Biochemist: What surface does this antibody Fv cover on its target, the DUF1840 domain-containing protein from Vibrionaceae? These are the sequences, numbered sequentially along each chain.

Target: MLITFHSKGSNDITMFGDIAQQLIHMMGFCETVPGAIREEDIAQALKNLKDDINKAKQENKQSGITADSTIEPNPLDADLDDDEFEPEISLSVRAMPLITLLESAVNEKSYVMWE

Starting design: VH: EVQLVESGGGLVQPGGSLRLSCAASGFTNDVHYDNWVRQAPGKGLEWVGEIKPKLSGYTTHYAESVKGRFTISRDDSKNSLYLQMNSLKTEDTAVYYCARQDRYLRPRGSNEENLFPWGQGTTVTVSS VL: DIVMTQTPLSLSVTPGQPASISCKSSQSRLASYIYHFLNWVLQKPGQSPQRLIYEASKRASGVPDRFSGSGSGTDFTLKISRVEAEDVGVYYCMQSFIGLTFGQGTKLEIK

Predicted structure:
């Protein structure tokens, strides 16, 4: 399943549904689809997402063994990966387009929605 | 604060057409879903259809009982919702309500309520 | 398609006594989404519907605390701890996740 994020003045961002729902959860919201976040909540959502992404980076770095070129998904994400085959790409890399959209939404004073 | 007011109801013969309007005042945004709901005399509430926001392409969805005969549209610049009813039947006799669904989520743990205003209704009578 | 089934369809209650209304969804696959979009509305005689409960268990603004909602899986319940004369009307459960779907309604009368 693909989920597309929309904001006024930004290009759409499309990603696999399991990754999108994980990121929505990290923003501090129920990962329902469709959904939307109002303008006044975007800055906190962005902060929550960045903080959770940084925690994930620190946990991966401290494990040390995953510093090689092959990075496995976080075990807590395994339920979302079972029905969809996705490449071994870090969550922080996958999150960057959404982070950019959220930063633009803060500056443009726009809501964000997904479906 | 947010108020919905339906208009355009009346008496019409079977096979006729009628256009209902719903004027919203107060908060306006582009993420709300707008709905028409009807209630036949002495009956329960029946969903007629919805129209999604601009960023979702203004996509519409209808109950089977009205599909092909009714068309929902909206004009965000006038904060208005419309129901075009064609090929009317006696079973379309009802009070018609508009209802606006705020699709914004609140942060987890919040007690803040989403808005879901209903209008007061407009009566449509389809009778020979 | 989502079907919402209410029981009972009619209640006659002595003032001050409790009342309970059940609502079941036909869609177990969507149960977690429907839970977040499960509403209870009251239509008093001659009035438009008014929302009592949203998100299955949260009271809408201005609704007395004698009204409570709960749900698990596809099963949802509205309870009135002490029925008052002003509570008469028709109660609907309503899902608002995909379109709007109403239960058949439960008419509450004072005995």
């Amino acid at each position: 399943m693909l989920i597309t994020f929309h904001s006024k003045g930004s290009n759409d961002i499309t990603m696999f549904g399991d990754i999108a729902q994980q990121l929505i959860h990290m923003m501090g919201f129920c990962e329902t689809v469709p959904g939307a976040i109002r303008e006044e909540d975007i800055a906190q959502a962005l902060k929550n997402l960045k903080d959770d992404i940084n925690k994930a980076k620190q946990e991966n770095k401290q494990s040390g063994i995953t510093a090689d070129s092959t990075i496995e998904p976080n075990p807590l994400d395994a339920d979302l990966d079972d029905d969809e085959f996705e490449p071994e790409i870090s969550l922080s890399v996958r999150a960057m387009p959404l982070i950019t959209l959220l930063e633009s939404a803060v500056n443009e004073k726009s809501y964000v929605m997904w479906e | 604060e947010v108020q919905l007011v339906e208009s355009g109801g009346g008496l019409v013969q079977p096979g006729g057409s009628l256009r209902l309007s719903c004027a919203a005042s107060g908060f306006t945004n582009d993420v709300h879903y707008d709905n028409w709901v009807r209630q036949a005399p002495g009956k329960g509430l029946e969903w007629v259809g919805e129209i999604k926001p601009k960023l979702s392409g203004y996509t519409t969805h209808y109950a089977e009982s009205v599909k092909g005969r009714f068309t929902i549209s909206r004009d965000d610049s006038k904060n208005s919702l419309y129901l075009q009813m064609n090929s009317l039947k006696t079973e379309d006799t009802a009070v018609y309500y508009c209802a606006r669904q705020d699709r914004y989520l609140r942060p987890r743990g919040s007690n803040e309520e989403n808005l879901f205003p209903w209008g007061q209704g407009t009566t449509v009578t389809v009778s020979s | 398609d989502i079907v919402m089934t209410q029981t009972p369809l009619s209640l006659s209650v002595t003032p001050g006594q409790p009342a309970s209304i059940s609502c079941k969804s036909s869609q177990s696959r969507l149960a977690s989404y429907i839970y977040h979009f499960l509403n209870w509305v009251l239509q008093k005689p001659g009035q438009s519907p008014q929302r009592l409960i949203y998100e299955a268990s949260k009271r809408a603004s201005g609704v007395p605390d004698r009204f409570s909602g709960s749900g698990s899986g596809t099963d949802f319940t509205l309870k009135i701890s002490r029925v008052e004369a002003e509570d008469v009307g028709v109660y609907y459960c309503m899902q608002s996740f995909i379109g709007l779907t109403f239960g058949q309604g439960t008419k509450l009368e004072i005995k």

Structural biologist: It covers a stretch running from the target's helical His25 through a loop and a short strand to Arg38, along with His6 and the region from Tyr111 to Glu115. Structures and outcomes alike come from computation, not from experiment.

Biochemist: The first trial is heavy-chain P107L, in CDR-H3. What happens?

Structural biologist: The calculation is indifferent to it. Proline rests against the target's Phe29, and leucine does the same, so either nonpolar side chain seems to suit that ring. The starting design remains the baseline.

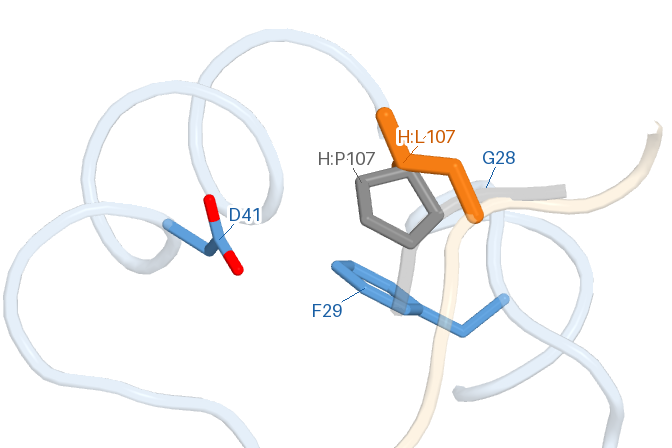
Heavy-chain P107L, with the old side chain gray, the new one orange, and target Gly28, Phe29 and Asp41 blue. Throughout, dashed lines are the polar contacts of just the one model drawn; the text counts only contacts that most of the models share.

Biochemist: And heavy-chain P107N, at the same position?

Structural biologist: That is disfavored. The variant has no reliably predicted placement, so its contacts are unknown. Polar asparagine is plausibly a poorer neighbor for target Phe29 than proline or leucine.

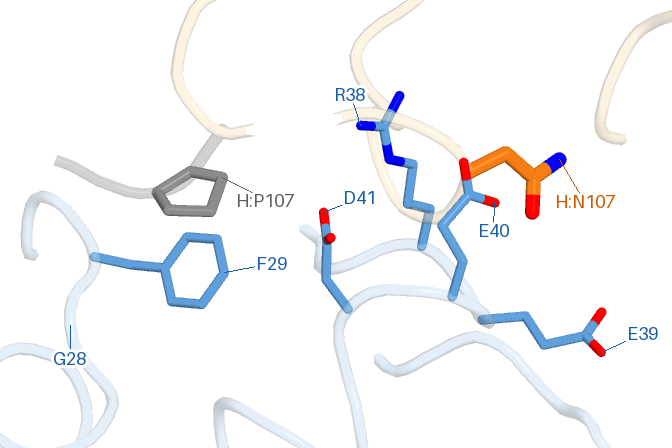
Heavy-chain P107N laid onto the earlier design's pose, with target Phe29, Arg38 and Asp41.

Biochemist: What about heavy-chain V31L, in CDR-H1?

Structural biologist: It comes out level with the baseline. Valine touches target Ala36, Tyr111 and Met113, while leucine gives up Met113. Heavy-chain Tyr33 picks up that methionine, and heavy-chain Asp30 loses target Tyr111. The larger side chain seems merely to redistribute the packing, and valine stays.

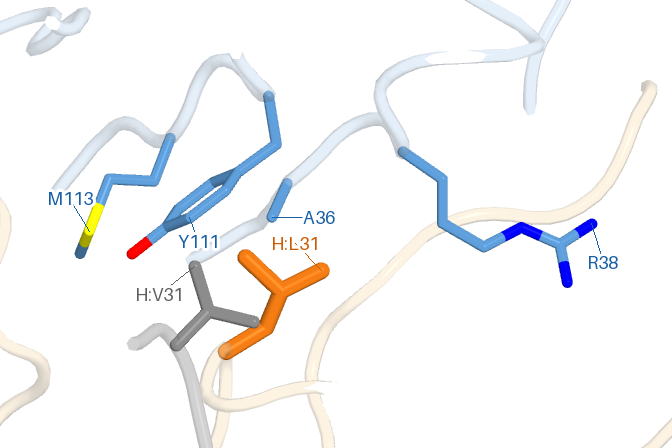
Heavy-chain V31L with target Ala36, Tyr111 and Met113.

Biochemist: How does heavy-chain D30G+R103Q fare?

Structural biologist: The pair is neutral and is not kept. Glycine loses the aspartate's contact with target Tyr111. In CDR-H3, arginine's contact with target Pro34 gives way to a hydrogen bond between the backbones of glutamine and target Ala36. Each change may be minor, or they may offset each other.

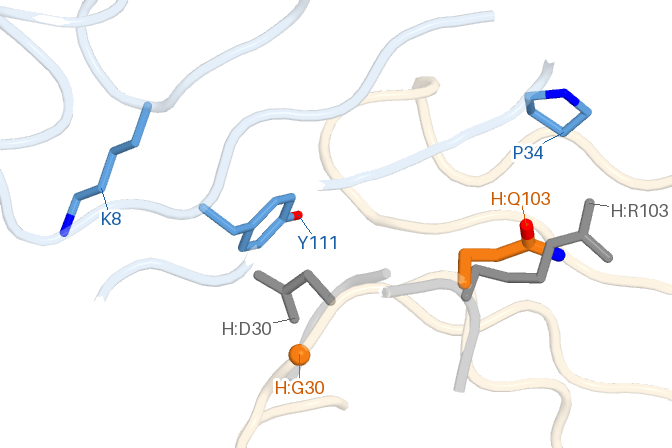
Heavy-chain D30G+R103Q with target Lys8, Pro34 and Tyr111.

Biochemist: And heavy-chain L55Y+L105Y?

Structural biologist: The calculation disfavors it. In the baseline, heavy-chain Leu55 in CDR-H2 lies against target His6, Tyr111 and Met113. Heavy-chain Leu105 in CDR-H3 nestles among target Phe29, Gly35 and Trp114, its backbone bonded to that of Ala36. The variant cannot be placed with confidence. Tyrosine may be too bulky at either site, but this trial cannot separate them.

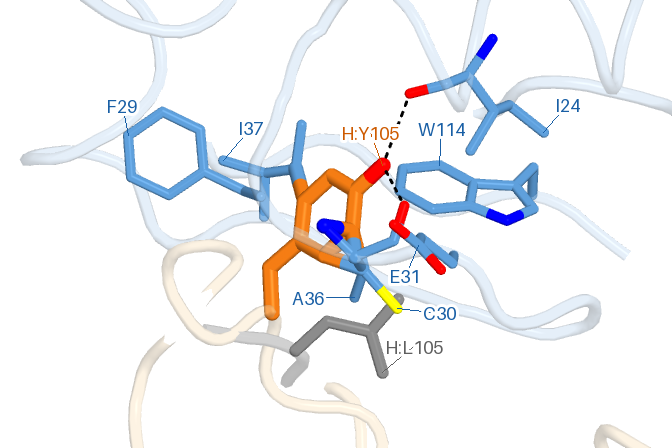
Heavy-chain L105Y with target Phe29, Ala36 and Trp114.

Biochemist: What does heavy-chain R108K do?

Structural biologist: It makes no appreciable difference. This CDR-H3 arginine hydrogen-bonds to target His25 and to the backbone at His25, Gly28 and Phe29, whereas lysine simply touches Gly28. The contacts do not explain why losing that network costs so little. Arginine stays.

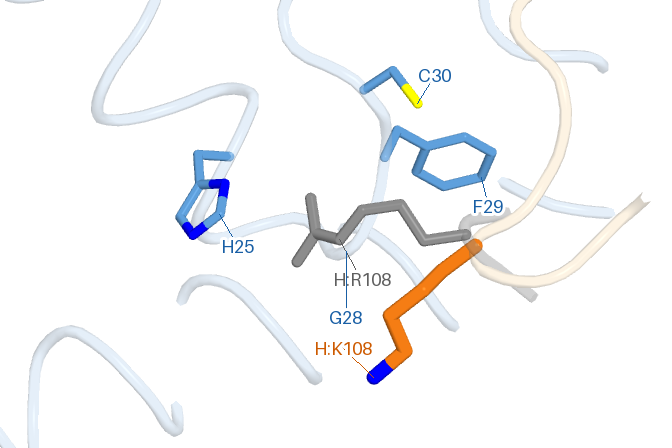
Heavy-chain R108K with target His25, Gly28 and Phe29.

Biochemist: How about heavy-chain Y33F+L105P?

Structural biologist: This combination is disfavored, and no dependable pose emerges. In the baseline, heavy-chain Tyr33 only grazes target Pro34, while heavy-chain Leu105 is closely engaged. Proline lacks both leucine's reach and its backbone NH, so it could disturb the packing and the pairing with target Ala36. Still, neither mutation is isolated here.

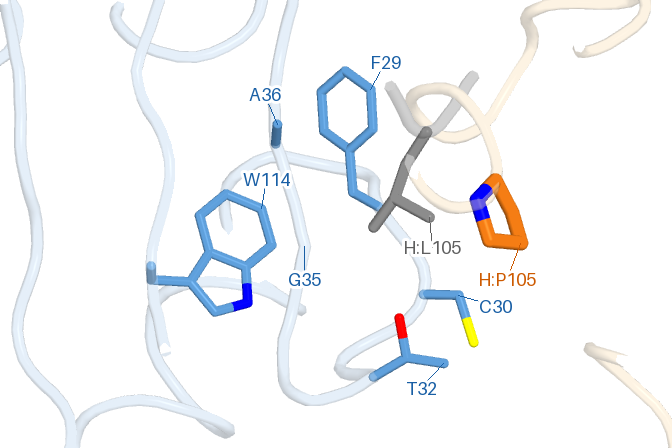
Heavy-chain L105P laid onto the earlier design's pose, with target Phe29, Gly35, Ala36 and Trp114.

Biochemist: And heavy-chain L105D alone?

Structural biologist: It is disfavored by the calculation. The modelled complex is too uncertain to read contacts from. My inference is that a carboxylate, which is costly to strip of water, fits badly where leucine meets target Phe29 and Trp114.

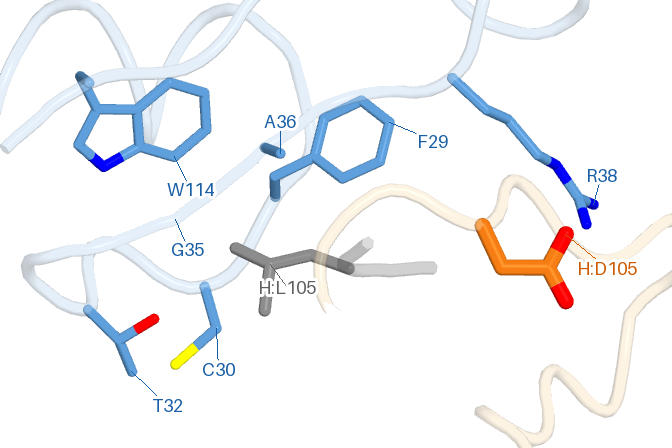
Heavy-chain L105D laid onto the earlier design's pose, with target Phe29, Ala36, Arg38 and Trp114.

Biochemist: What comes of heavy-chain L55I+S56L?

Structural biologist: The calculation strongly favors it, and both mutations enter the baseline. Isoleucine keeps target His6, Tyr111 and Met113 and adds Ser7. At the next position, serine's hydrogen bond to target Glu115 is replaced by leucine lying across His6, Met113 and Glu115. Heavy-chain Tyr33 and Arg103 also come into contact with target Met113. Fuller nonpolar cover around that methionine may be the reason, though this trial alone credits neither mutation.

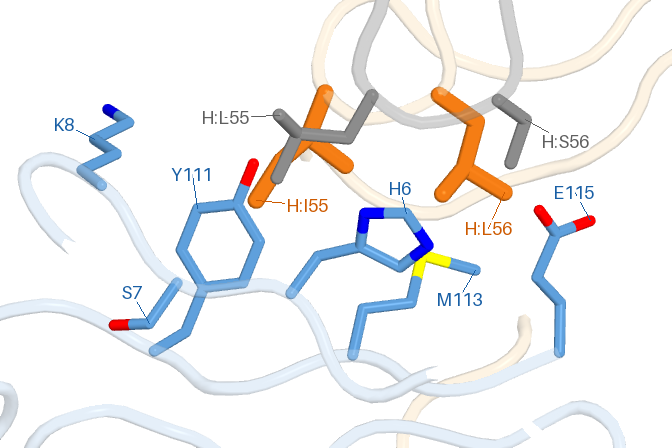
Heavy-chain L55I+S56L with target His6, Ser7, Tyr111, Met113 and Glu115.

Biochemist: On that baseline, what about heavy-chain R106S?

Structural biologist: It is strongly disfavored. This CDR-H3 arginine sits near target Arg38, so removing a like charge might look helpful. But the Fv settles into a different pose, with the serine's backbone bonded to that of target Cys30. Arginine may help hold the original arrangement despite the repulsion.

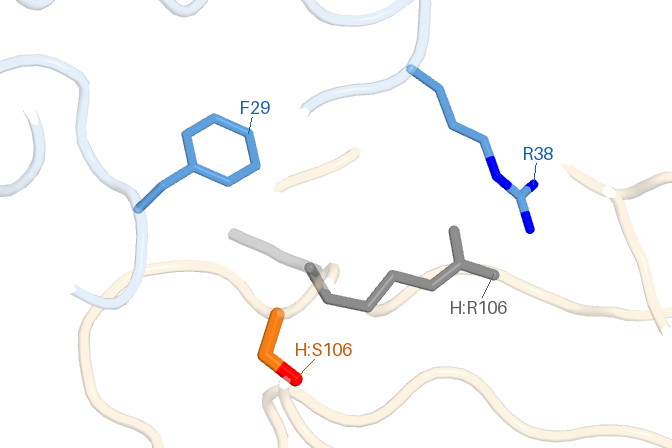
Heavy-chain R106S with target Phe29 and Arg38.

Biochemist: And heavy-chain D30E?

Structural biologist: That one is favored and is carried forward. Aspartate and glutamate both lean on target Tyr111, so the contacts offer no clear explanation. The extra methylene might let glutamate meet the ring more comfortably while keeping the same charge.

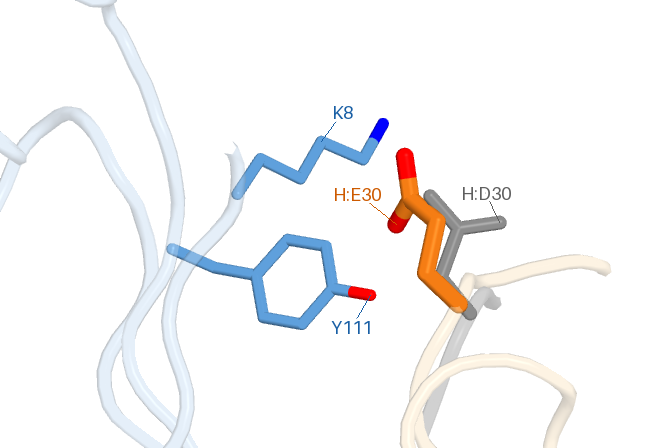
Heavy-chain D30E with target Lys8 and Tyr111.

Biochemist: What happens with heavy-chain I55L, which restores the starting residue?

Structural biologist: The calculation disfavors it by a wide margin, so isoleucine stays. Leucine reaches the same target residues, His6, Ser7, Tyr111 and Met113, but heavy-chain Tyr33 and Arg103 lose their contact with Met113. Since heavy-chain Leu56 is still present, isoleucine matters in its own right. Its branching close to the backbone may help the surrounding loops close around the methionine.

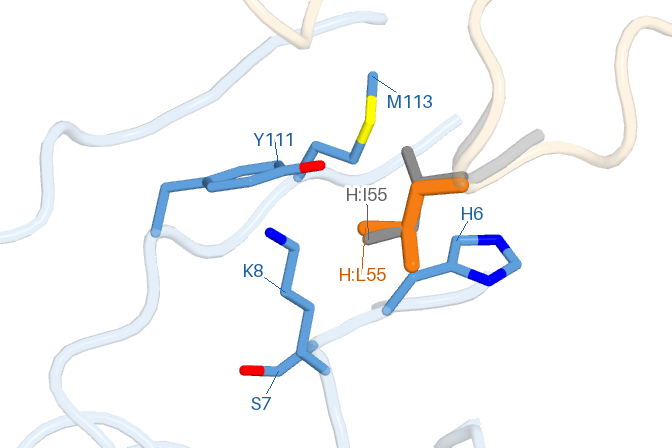
Heavy-chain I55L with target His6, Ser7, Tyr111 and Met113.

Biochemist: How does heavy-chain L105Y do by itself?

Structural biologist: It is heavily disfavored. Tyrosine retains target Thr32, Gly35 and the backbone bond to Ala36, but loses leucine's contacts with Phe29 and Trp114. Heavy-chain Ile55 also parts from target Met113. The rigid ring apparently cannot fit where leucine does, which agrees with the earlier results at this position.

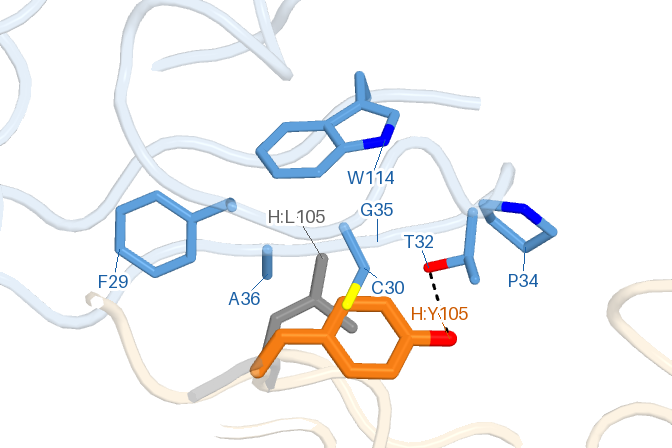
Heavy-chain L105Y with target Phe29, Thr32, Gly35, Ala36 and Trp114.

Biochemist: What about light-chain Y33F, in CDR-L1?

Structural biologist: The result is essentially unchanged, and so is the baseline. Either ring lies against target Met1, Gln21 and Val33, suggesting that the hydroxyl contributes little.

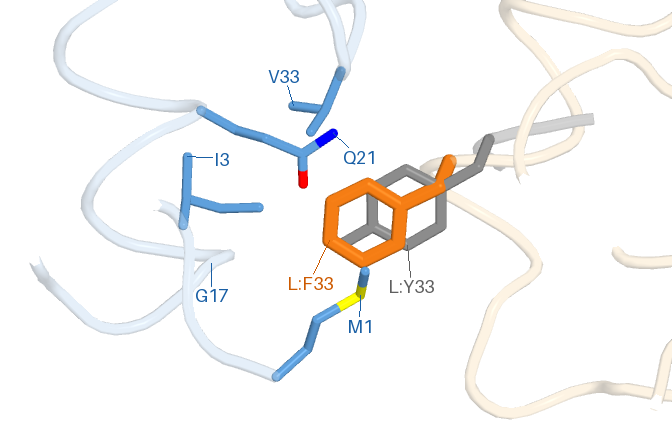
Light-chain Y33F with target Met1, Gln21 and Val33.

Biochemist: And light-chain F37N, in the same loop?

Structural biologist: It is strongly favored by the calculation and joins the baseline. Phenylalanine spreads over target Thr32, Val33 and Pro34, while asparagine instead hydrogen-bonds to the backbone of Val33. Loops often leave backbone groups without a partner, and a small amide can probably satisfy one here that a phenyl ring only covers.

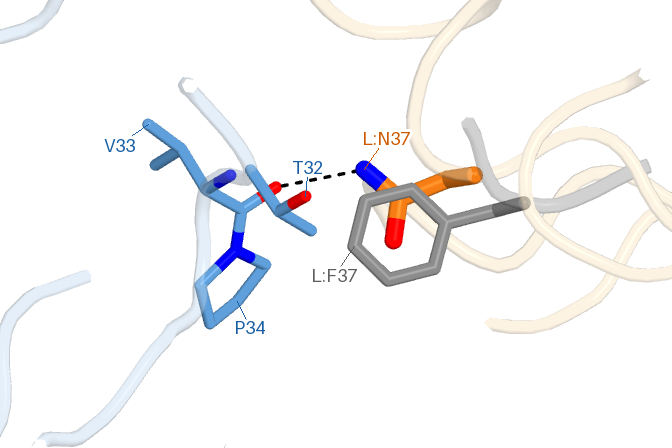
Light-chain F37N with target Thr32, Val33 and Pro34.

Biochemist: What does light-chain F97Y do, in CDR-L3?

Structural biologist: It is neither favored nor disfavored. Phenylalanine touches target Met1 and Val33, and tyrosine keeps only Val33, with no hydrogen bond to the target from its hydroxyl. Phenylalanine stays.

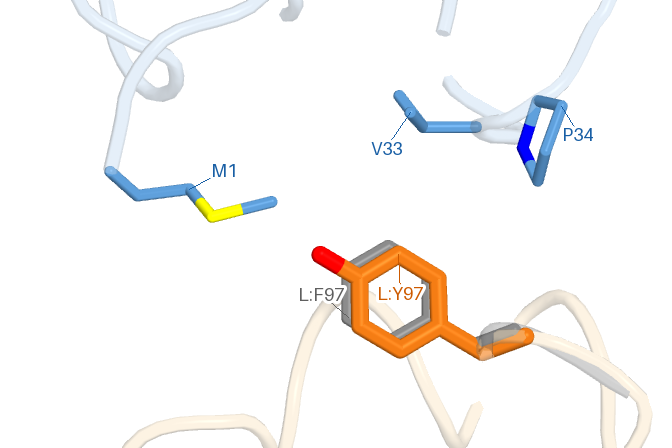
Light-chain F97Y with target Met1, Val33 and Pro34.

Biochemist: And light-chain F97W?

Structural biologist: That roughly ties with the baseline and is not kept. Tryptophan holds on to target Met1 and loses Val33. The position seems to accept different aromatic rings, with neither contact decisive by itself.

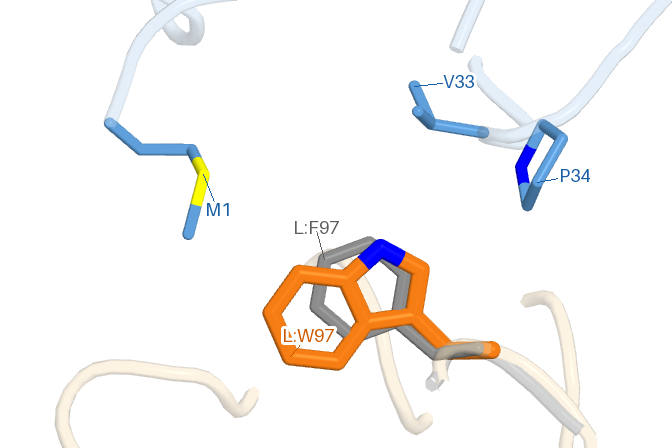
Light-chain F97W with target Met1, Val33 and Pro34.

Biochemist: Which design ranks best overall?

Structural biologist: The one carrying heavy-chain D30E+L55I+S56L and light-chain F37N. The calculation favors it greatly over the start, and its interface is predicted with confidence.

Its sequence is: VH: EVQLVESGGGLVQPGGSLRLSCAASGFTNEVHYDNWVRQAPGKGLEWVGEIKPKILGYTTHYAESVKGRFTISRDDSKNSLYLQMNSLKTEDTAVYYCARQDRYLRPRGSNEENLFPWGQGTTVTVSS VL: DIVMTQTPLSLSVTPGQPASISCKSSQSRLASYIYHNLNWVLQKPGQSPQRLIYEASKRASGVPDRFSGSGSGTDFTLKISRVEAEDVGVYYCMQSFIGLTFGQGTKLEIK

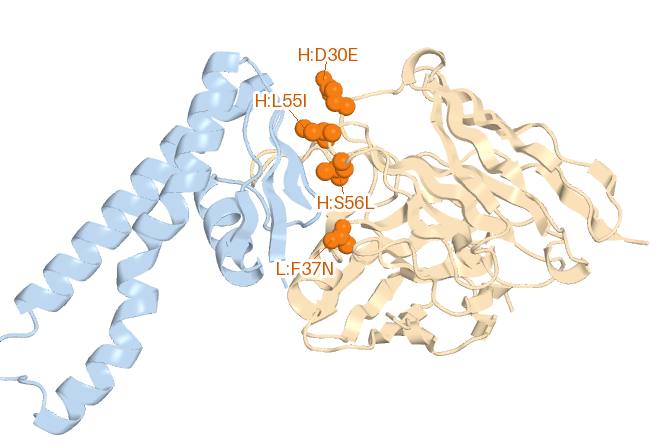
The whole final complex, with the target pale blue, the binder pale orange, and side chains that differ from the start as orange spheres.

Biochemist: So what does this target want from a binder?

Structural biologist: The predictions favor well-fitted aliphatic side chains at two sites. One is the patch of target His6, Tyr111 and Met113, covered by heavy-chain Ile55 alongside Leu56, although Leu56 is never tested alone. The other lies by target Phe29 and Trp114, where heavy-chain Leu105 sits and pairs its backbone with target Ala36. They also favor a small hydrogen-bonding residue, light-chain Asn37, facing the backbone of target Val33, and glutamate over aspartate at heavy-chain position 30.

There is latitude among the aromatics tried at light-chain positions 33 and 97, for leucine at heavy-chain positions 31 and 107, and for lysine at heavy-chain position 108. On the heavy chain, the predictions argue against asparagine at 107, a charged or bulky aromatic residue at 105, leucine in place of Ile55, and trading Arg106 for serine just because a like charge is nearby.